The target is a peptidylprolyl isomerase from Sphingobacterium.

Target sequence: MINICLLAVTLLSISCQSNISNLKTKDYQAISNRDTAYLRLTKHDNFFYGHYLVNYGGSSKDSGEIRGNILGDTLKGDYFYYPRSGGVKKRSPFALLQKGSTLKLGTGSVMSFMDIPYYSPSIPINYDDVKFIFHEITTKN

The starting binder is a 70-residue helical miniprotein: QTEEDEFFNPFDDDNLDLVAEYLKEKGAKTKEEVREVLEEIYKILGYYIYSEEILKAIVNRIYKYYKEKQ

The two are predicted to dock like this:
């Protein structure tokens, strides 16, 4: 009884941490040269949403929201953001490939239909030569 | 709690006028015709429709906008 209750409390403590992890929200960071990218990613069933920010050399940033679909190890959708150059909100395609515990930010051939930019389905998205490879981080701030 | 409905809609408010113009070009008049055109757009853009309920919600929102625009 007491050992079962202690295991239940321990499991509840693990479940509280697992519930935070079971919201399937994770934070990631990628660094390339002087640029740092931050990704807060929530997965829910067959879709994802979150926040994506790129700090360019510590002096300017793109920041905004991502959303899209999950198919296997691939996350594809949209990035809606306020660009570092200022001005109106912009939209770009957004694609991630999950490789183990990392996420590779893909680059594809951008097409447009009705002013909606998307990656051409006729040209494979490049995940081999990517600027950002995201690694999970712990955000304790 | 409406994130699933909004998630499966590839159009934001800035694109709704373009969607309405495309629907008019295609001659869509009924909700069923609007749905058919939207499914074509999703295929072009590579979006997935996972749920009939979500698709119906998106169609209803766009159809309402389209009729109000006309």
């Amino acid at each position: 009884m007491i050992n079962i209750c202690l295991l239940a409390v321990t499991l509840l403590s693990i479940s509280c941490q697992s519930n935070i992890s079971n919201l399937k929200t994770k934070d990631y960071q990628a660094i390339s040269n002087r640029d740092t990218a931050y990704l807060r990613l929530t997965k829910h069933d067959n879709f994802f949403y979150g926040h994506y920010l790129v700090n360019y050399g510590g002096s300017s940033k793109d920041s905004g929201e991502i959303r899209g679909n999950i198919l296997g190890d691939t996350l594809k959708g949209d990035y809606f953001y306020y660009p570092r150059s200022g001005g109106v909100k912009k939209r770009s395609p957004f694609a991630l490939l999950q490789k183990g515990s990392t996420l590779k930010l893909g680059t594809g051939s951008v097409m447009s239909f009705m002013d909606i930019p998307y990656y051409s389905p006729s040209i494979p998205i490049n995940y081999d030569d990517v600027k950002f490879i995201f690694h999970e981080i712990t955000t304790k701030n | 709690q409406t994130e699933e409905d909004e998630f499966f809609n590839p159009f934001d408010d800035d694109n709704l006028d373009l969607v309405a113009e495309y629907l008019k070009e295609k001659g869509a008049k009924t909700k069923e015709e609007v749905r058919e055109v939207l499914e074509e757009i999703y295929k072009i853009l590579g979006y997935y429709i996972y749920s009939e309920e979500i698709l119906k919600a998106i169609v209803n929102r766009i159809y309402k906008y389209y009729k109000e625009k006309q």

The site lies mostly on the target's strands. Phe113, Met114, Ile116 and Tyr118 form a hydrophobic patch, with Asp115 beside it. The rest mixes polar residues (Asn46, Arg67, Asn69, Asp78 and Arg91) with Gly68 and aromatics (Phe47, Phe48, Tyr49 and Phe80). The binder covers the patch with helices 2 and 3, and meets the rest mainly with helix 1 and two loops. All structures and binding effects described here, however plausible, are computed predictions and have not been measured.

Round 1 makes the substitutions E3H, F7Y and L18E. In the binder's helix 1, Glu3 has no steady contact and Phe7 grazes target Arg67, while Leu18 in helix 2 rests on target Met114 and Asp115. The predicted effect on binding is about neutral, so the starting design remains the reference, the best design so far, on which each round builds. His3 finds no partner, Tyr7 lies against target Tyr49 and Arg67 with a backbone hydrogen bond to the latter, and Glu18 sits near the like charge of Asp115. Gains at position 7 may be offset by that repulsion.

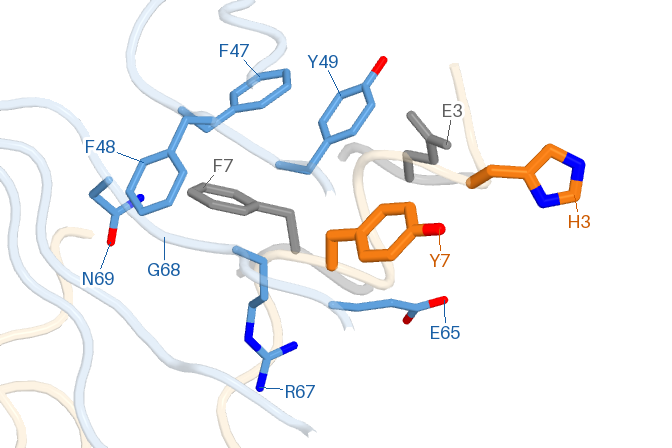
F7Y and E3H near target Phe47, Tyr49 and Arg67, with old side chains gray, new ones orange and target residues blue. Dashes in these pictures mark polar contacts in a single prediction; some don't hold up in repeat predictions, and the text doesn't count them.

Round 2 combines F11Q, I41M and Y48Q. In the binder's loops, Phe11 touches target Ile116 and Tyr48 brushes target Asn69; Ile41 in helix 3 sits on target Phe113 and Met114. The variant's predicted affinity decreases, and it is dropped. No reliable pose emerges. Trading a ring for a polar amide beside Ile116 could be costly, but the three substitutions cannot be separated.

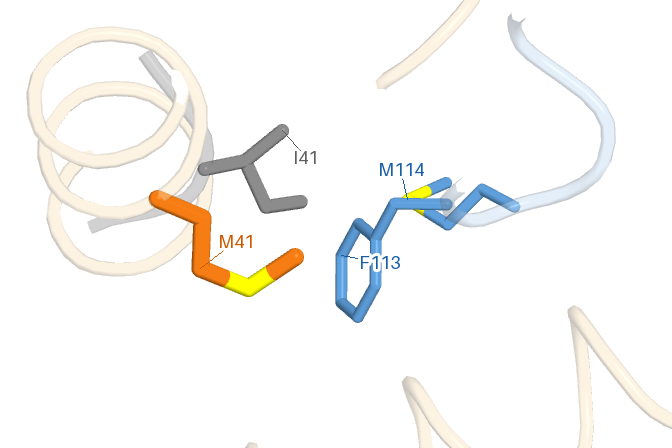
I41M beside target Phe113 and Met114.

Round 3 tries Y22M and Y50L. Binder Tyr22 in helix 2 covers target Phe113 and Met114, and the loop residue Tyr50 meets target Asn46. Modelled binding is diminished in this mutant, and the reference stands. The binder cannot be placed with confidence, though both substitutions remove broad aromatic faces that aliphatic chains may replace poorly.

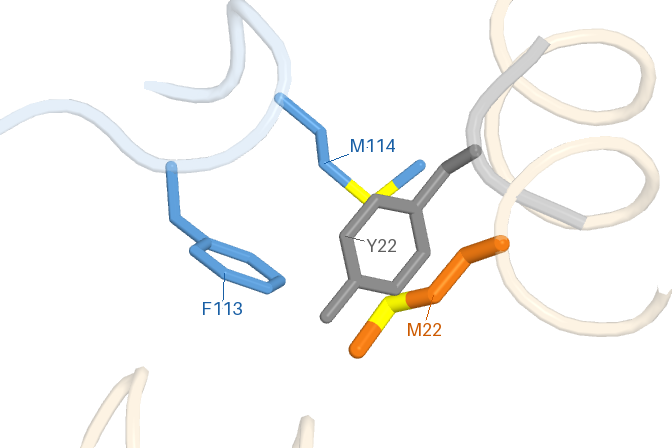
Y22M beside target Phe113 and Met114.

Round 4 pairs Y22Q with I41L, changing two binder residues that both contact target Phe113 and Met114. Against the target, the variant shows a computed loss in affinity and is set aside. Its pose is uncertain. Glutamine is more polar than tyrosine and leucine branches differently from isoleucine, so either might loosen the fit over the patch.

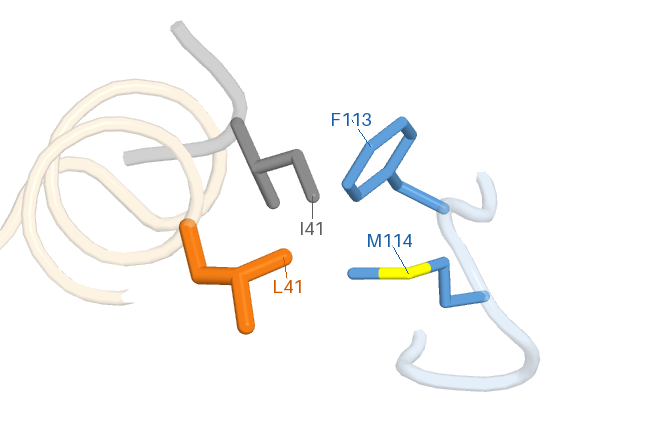
I41L beside target Phe113 and Met114.

Round 5 introduces F8M, D12E and L18K. Binder Phe8 in helix 1 touches target Phe47, Asp12 in the following loop touches target Phe80, and Leu18 lies on target Met114 and Asp115. The predicted effect is favorable, and the variant becomes the reference. All three positions keep their partners, while Glu12 adds a salt bridge to target Arg67 and Lys18 adds one to Asp115. Longer side chains reaching opposite charges are a likely explanation, although no single substitution can take the credit.

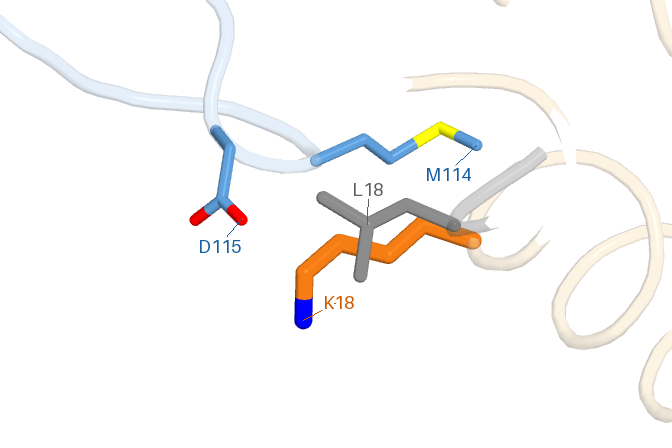
L18K beside target Met114 and Asp115.

Round 6 makes I41R alone, where the binder's isoleucine sits against target Phe113 and Met114. Predicted affinity decreases sharply, and Ile41 stays. There is no dependable pose to inspect, but the hydrophobic patch probably cannot accommodate a long, charged side chain here.

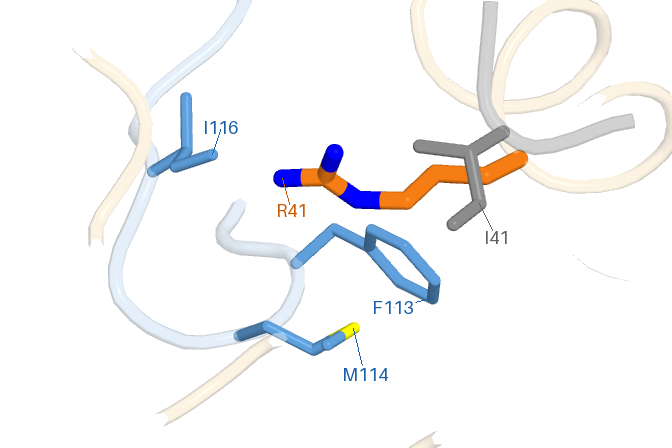
I41R with target Phe113, Met114 and Ile116.

Round 7 tests K18M and I44M. Binder Lys18 touches target Met114 and pairs with Asp115, while Ile44 in helix 3 contacts target Phe113 and Tyr118. Modelled binding is roughly preserved, and the reference is unchanged. Met18 keeps the packing without the salt bridge, and Met44 touches only Phe113. Elsewhere, binder Asn15 gains a hydrogen bond to the backbone of target Met114, and some packing is lost. The bridge to Asp115 therefore seems dispensable, or at least open to compensation.

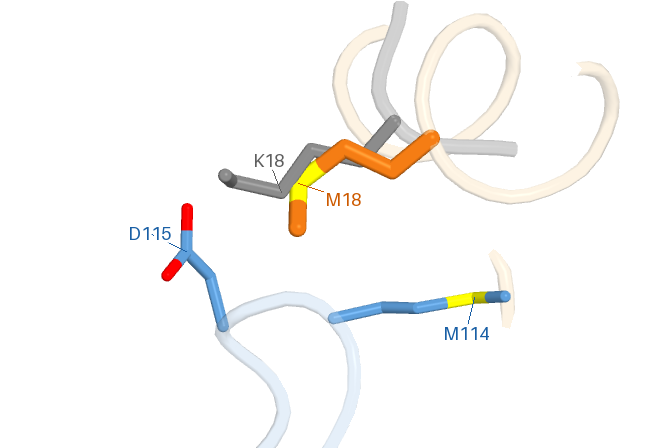
K18M beside target Met114 and Asp115.

Round 8 makes F7A in helix 1, where the reference's ring lies against target Phe47, Tyr49 and Arg67. The variant shows a large predicted gain in affinity and becomes the reference. Ala7 nestles against target Phe47 and Gly68 and makes a backbone hydrogen bond to Asn69. Binder Glu3, Glu6 and Tyr48 gain packing against target Tyr49, Arg67 and Asn69 respectively, while binder Met8 leaves Phe47 and Tyr47 loses its packing against target Asp78. The small methyl group probably lets the helix settle closer to the strand.

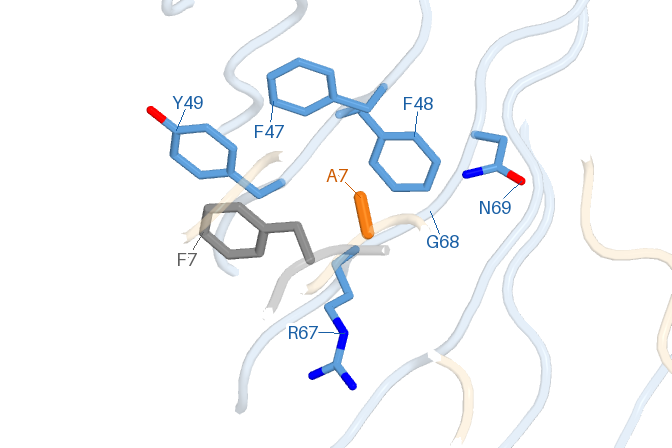
F7A among target Phe47, Tyr49, Arg67, Gly68 and Asn69.

Round 9 combines F11Y and Y48F. Binder Phe11 rests on target Ile116, and Tyr48 meets target Asn69 through packing and a backbone hydrogen bond. The computed effect is strongly detrimental, and neither is kept. No trustworthy pose results. A hydroxyl at position 11 may be hard to bury, which would fit the polar glutamine of round 2, but both rounds also remove Tyr48.

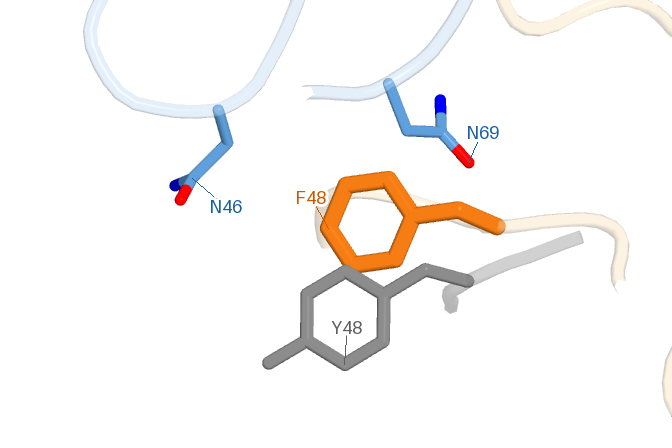
Y48F near target Asn46 and Asn69, with the variant overlaid on the reference pose.

Round 10 makes E12D and L45R. Binder Glu12 bridges to target Arg67 and touches Phe80; Leu45 in helix 3 sits among target Phe113, Ile116 and Tyr118. Expected affinity falls steeply, and the reference holds. The pose is unresolved. Arginine would put charge into the hydrophobic patch, and the shorter aspartate may fail to reach Arg67.

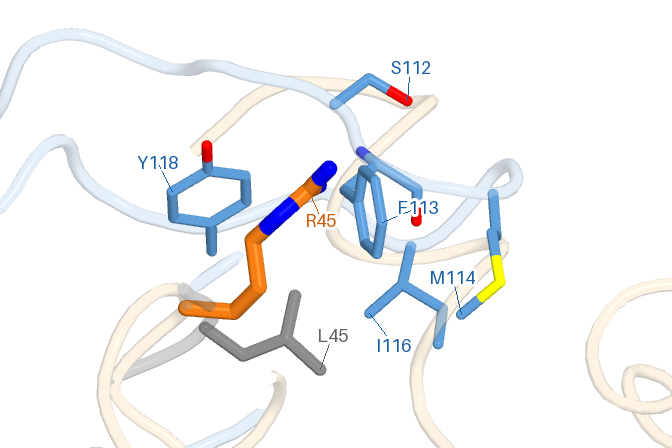
L45R near target Phe113, Ile116 and Tyr118, with the variant overlaid on the reference pose.

Round 11 tries E3L, at a helix 1 glutamate that leans on target Tyr49. The mutant's predicted binding is greatly diminished, so Glu3 stays. No convincing pose is found, and the earlier contact does not explain so large a loss. An acidic residue may help stabilize the start of the helix.

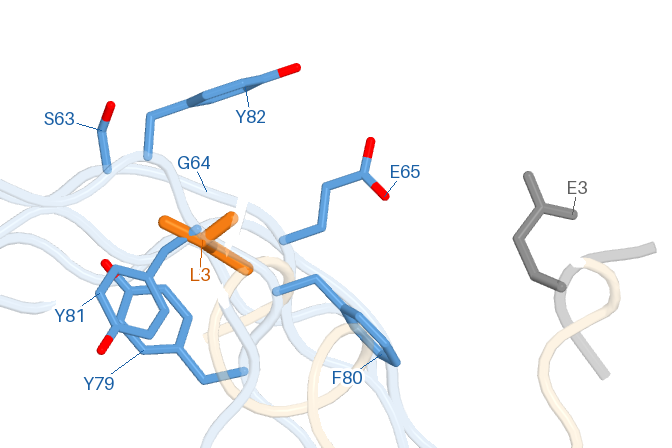
E3L with target Glu65, Phe80 and Tyr82, the variant overlaid on the reference pose.

Round 12 makes E6R in helix 1, where the glutamate lies against target Arg67 and forms a backbone hydrogen bond with it. The result is a large computed loss in affinity, and the variant is discarded. Its placement is unreliable, but repulsion between the new arginine and Arg67 is a reasonable inference.

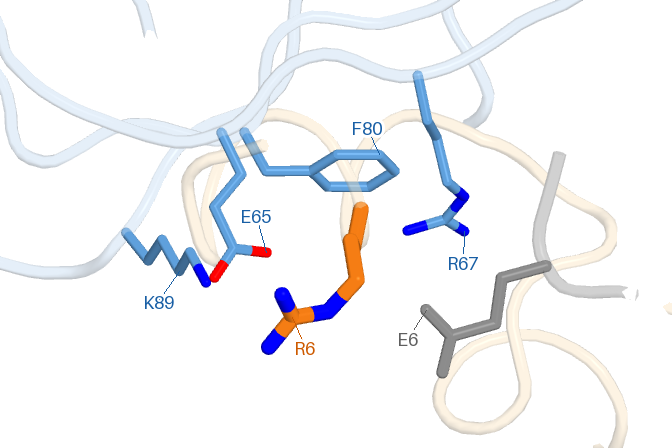
E6R near target Glu65, Arg67, Phe80 and Lys89, with the variant overlaid on the reference pose.

Round 13 tests Y47V, at a binder loop tyrosine that hydrogen-bonds to target Asp78. The predicted effect is strongly detrimental, and Tyr47 is retained. Val47 only skims target Asn69. Binder Ala7 loses its contacts with target Gly68 and Asn69, and Tyr50 also leaves Asn69, although Met8 regains target Phe47. Valine has neither the reach nor the hydroxyl to engage Asp78, and losing that anchor may shift the neighboring interface.

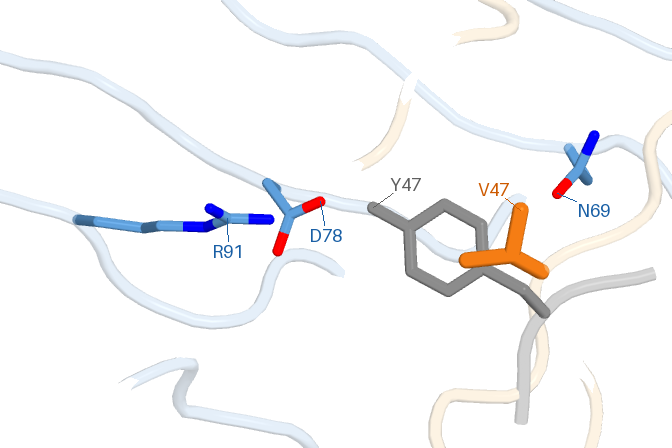
Y47V with target Asn69, Asp78 and Arg91.

Round 14 introduces N60D and K67L in the binder's helix 4, where neither residue has a steady target contact. Predicted affinity increases, and the variant becomes the reference. The new residues make no steady contact either, so the interface does not explain the gain. An effect on the binder's own fold is possible.

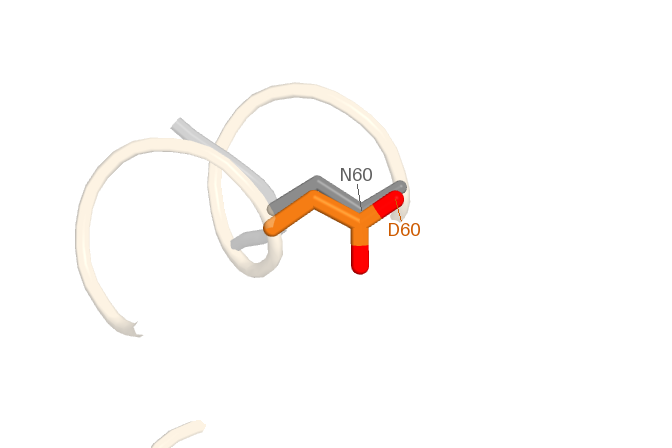
N60D, with no target residue near enough to be drawn.

Round 15 combines R35K, Y48D and Y50T. Binder Arg35 in helix 3 has no steady target partner, Tyr48 engages target Asn69, and Tyr50 lies on target Asn46 and Phe47. Modelled binding is diminished, leaving the reference in place. Lys35 stays out of contact, Asp48 merely brushes target Asn69 and Leu71, and Thr50 keeps Asn46 and hydrogen-bonds to Asn69. Binder Glu4 picks up target His44 and Met8 touches Phe47, but Ala7 loses its backbone bond to Asn69. The new contacts apparently do not make up for that bond and the two rings.

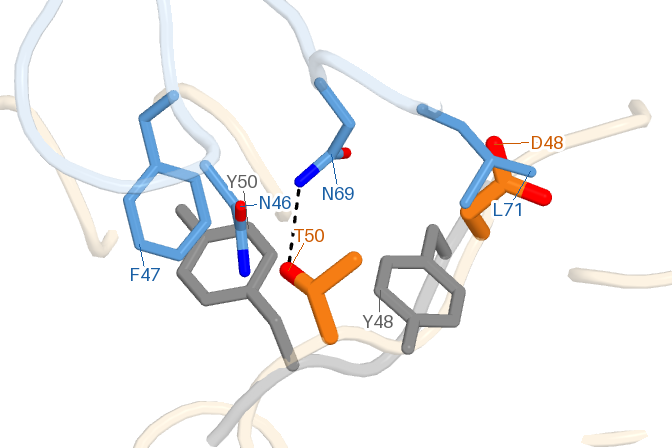
Y50T and Y48D near target Asn46, Phe47, Asn69 and Leu71.

Round 16 pairs E3L with Y50T, at binder residues touching target Tyr49 and target Asn46 and Phe47, respectively. The variant shows a predicted loss in affinity and is not adopted. Leu3 still touches Tyr49, while Thr50 gives up Phe47 and hydrogen-bonds to target Asn69. Hydrogen bonds appear to target His44, Met114 and Arg91, but binder Ala7 and Tyr48 lose their backbone bonds to Asn69. Threonine may compete for that residue, though E3L alone was already unfavorable.

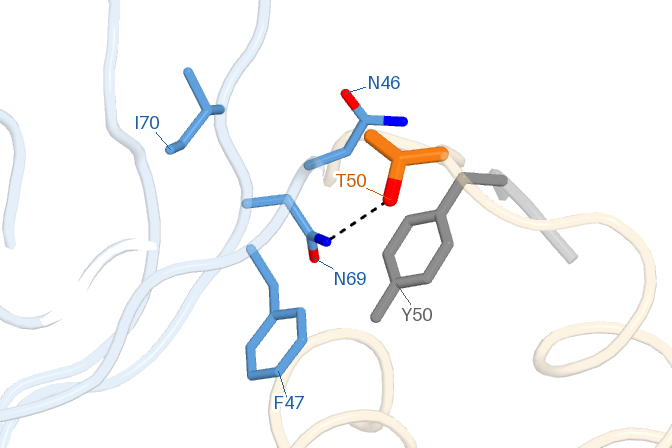
Y50T near target Asn46, Phe47 and Asn69.

Round 17 makes E3L and Y48D, where binder Glu3 meets target Tyr49 and Tyr48 meets target Asn69. The computed effect is strongly detrimental, and the reference stays. Both new residues keep those contacts, including the backbone bond at position 48, while binder Tyr50 slips off target Phe47. This small change hardly explains the size of the loss, but every variant carrying either substitution fares worse.

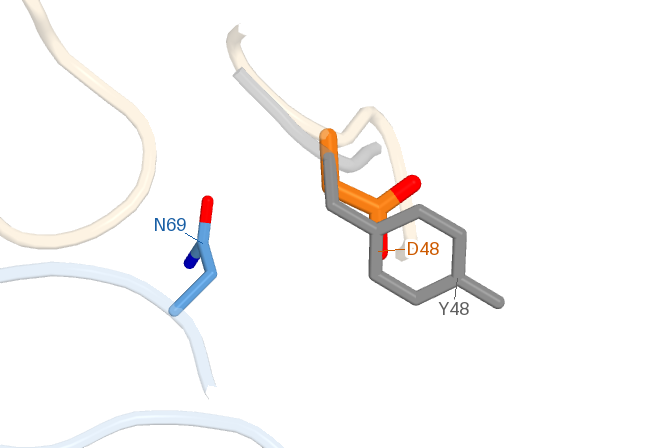
Y48D beside target Asn69.

The best design overall comes from round 14 and carries F7A, F8M, D12E, L18K, N60D and K67L. It is predicted to bind far better than the start, with a confidently modelled interface.

Final sequence: QTEEDEAMNPFEDDNLDKVAEYLKEKGAKTKEEVREVLEEIYKILGYYIYSEEILKAIVDRIYKYYLEKQ

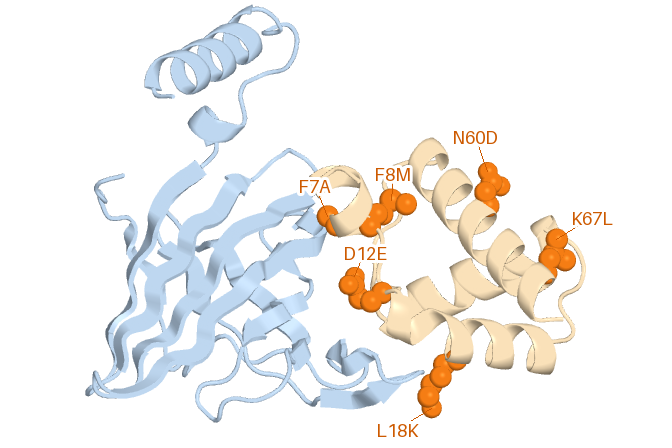
The whole final complex, with the target pale blue, the binder pale orange and side chains that differ from the start as orange spheres.

The predictions favor a binder that covers the target's Phe113, Met114, Ile116 and Tyr118 with hydrophobic and aromatic side chains, here Phe11, Val19, Tyr22, Ile41, Ile44 and Leu45. The clearest single gain comes from a small residue at binder position 7, close to target Gly68 and Asn69. Single substitutions also support keeping binder Ile41, Tyr47 for its bond to target Asp78, and glutamates at positions 3 and 6, beside target Tyr49 and Arg67. Evidence from combined substitutions is weaker, but favors binder Glu12 opposite target Arg67, tyrosines at 48 and 50, and Asp60 with Leu67 away from the interface. Position 18 appears tolerant, with lysine a natural match for target Asp115. The predictions argue against charge in the hydrophobic patch, a positive residue facing target Arg67, a bulky ring at position 7, and changes that give up the backbone hydrogen bonds to target Asn69.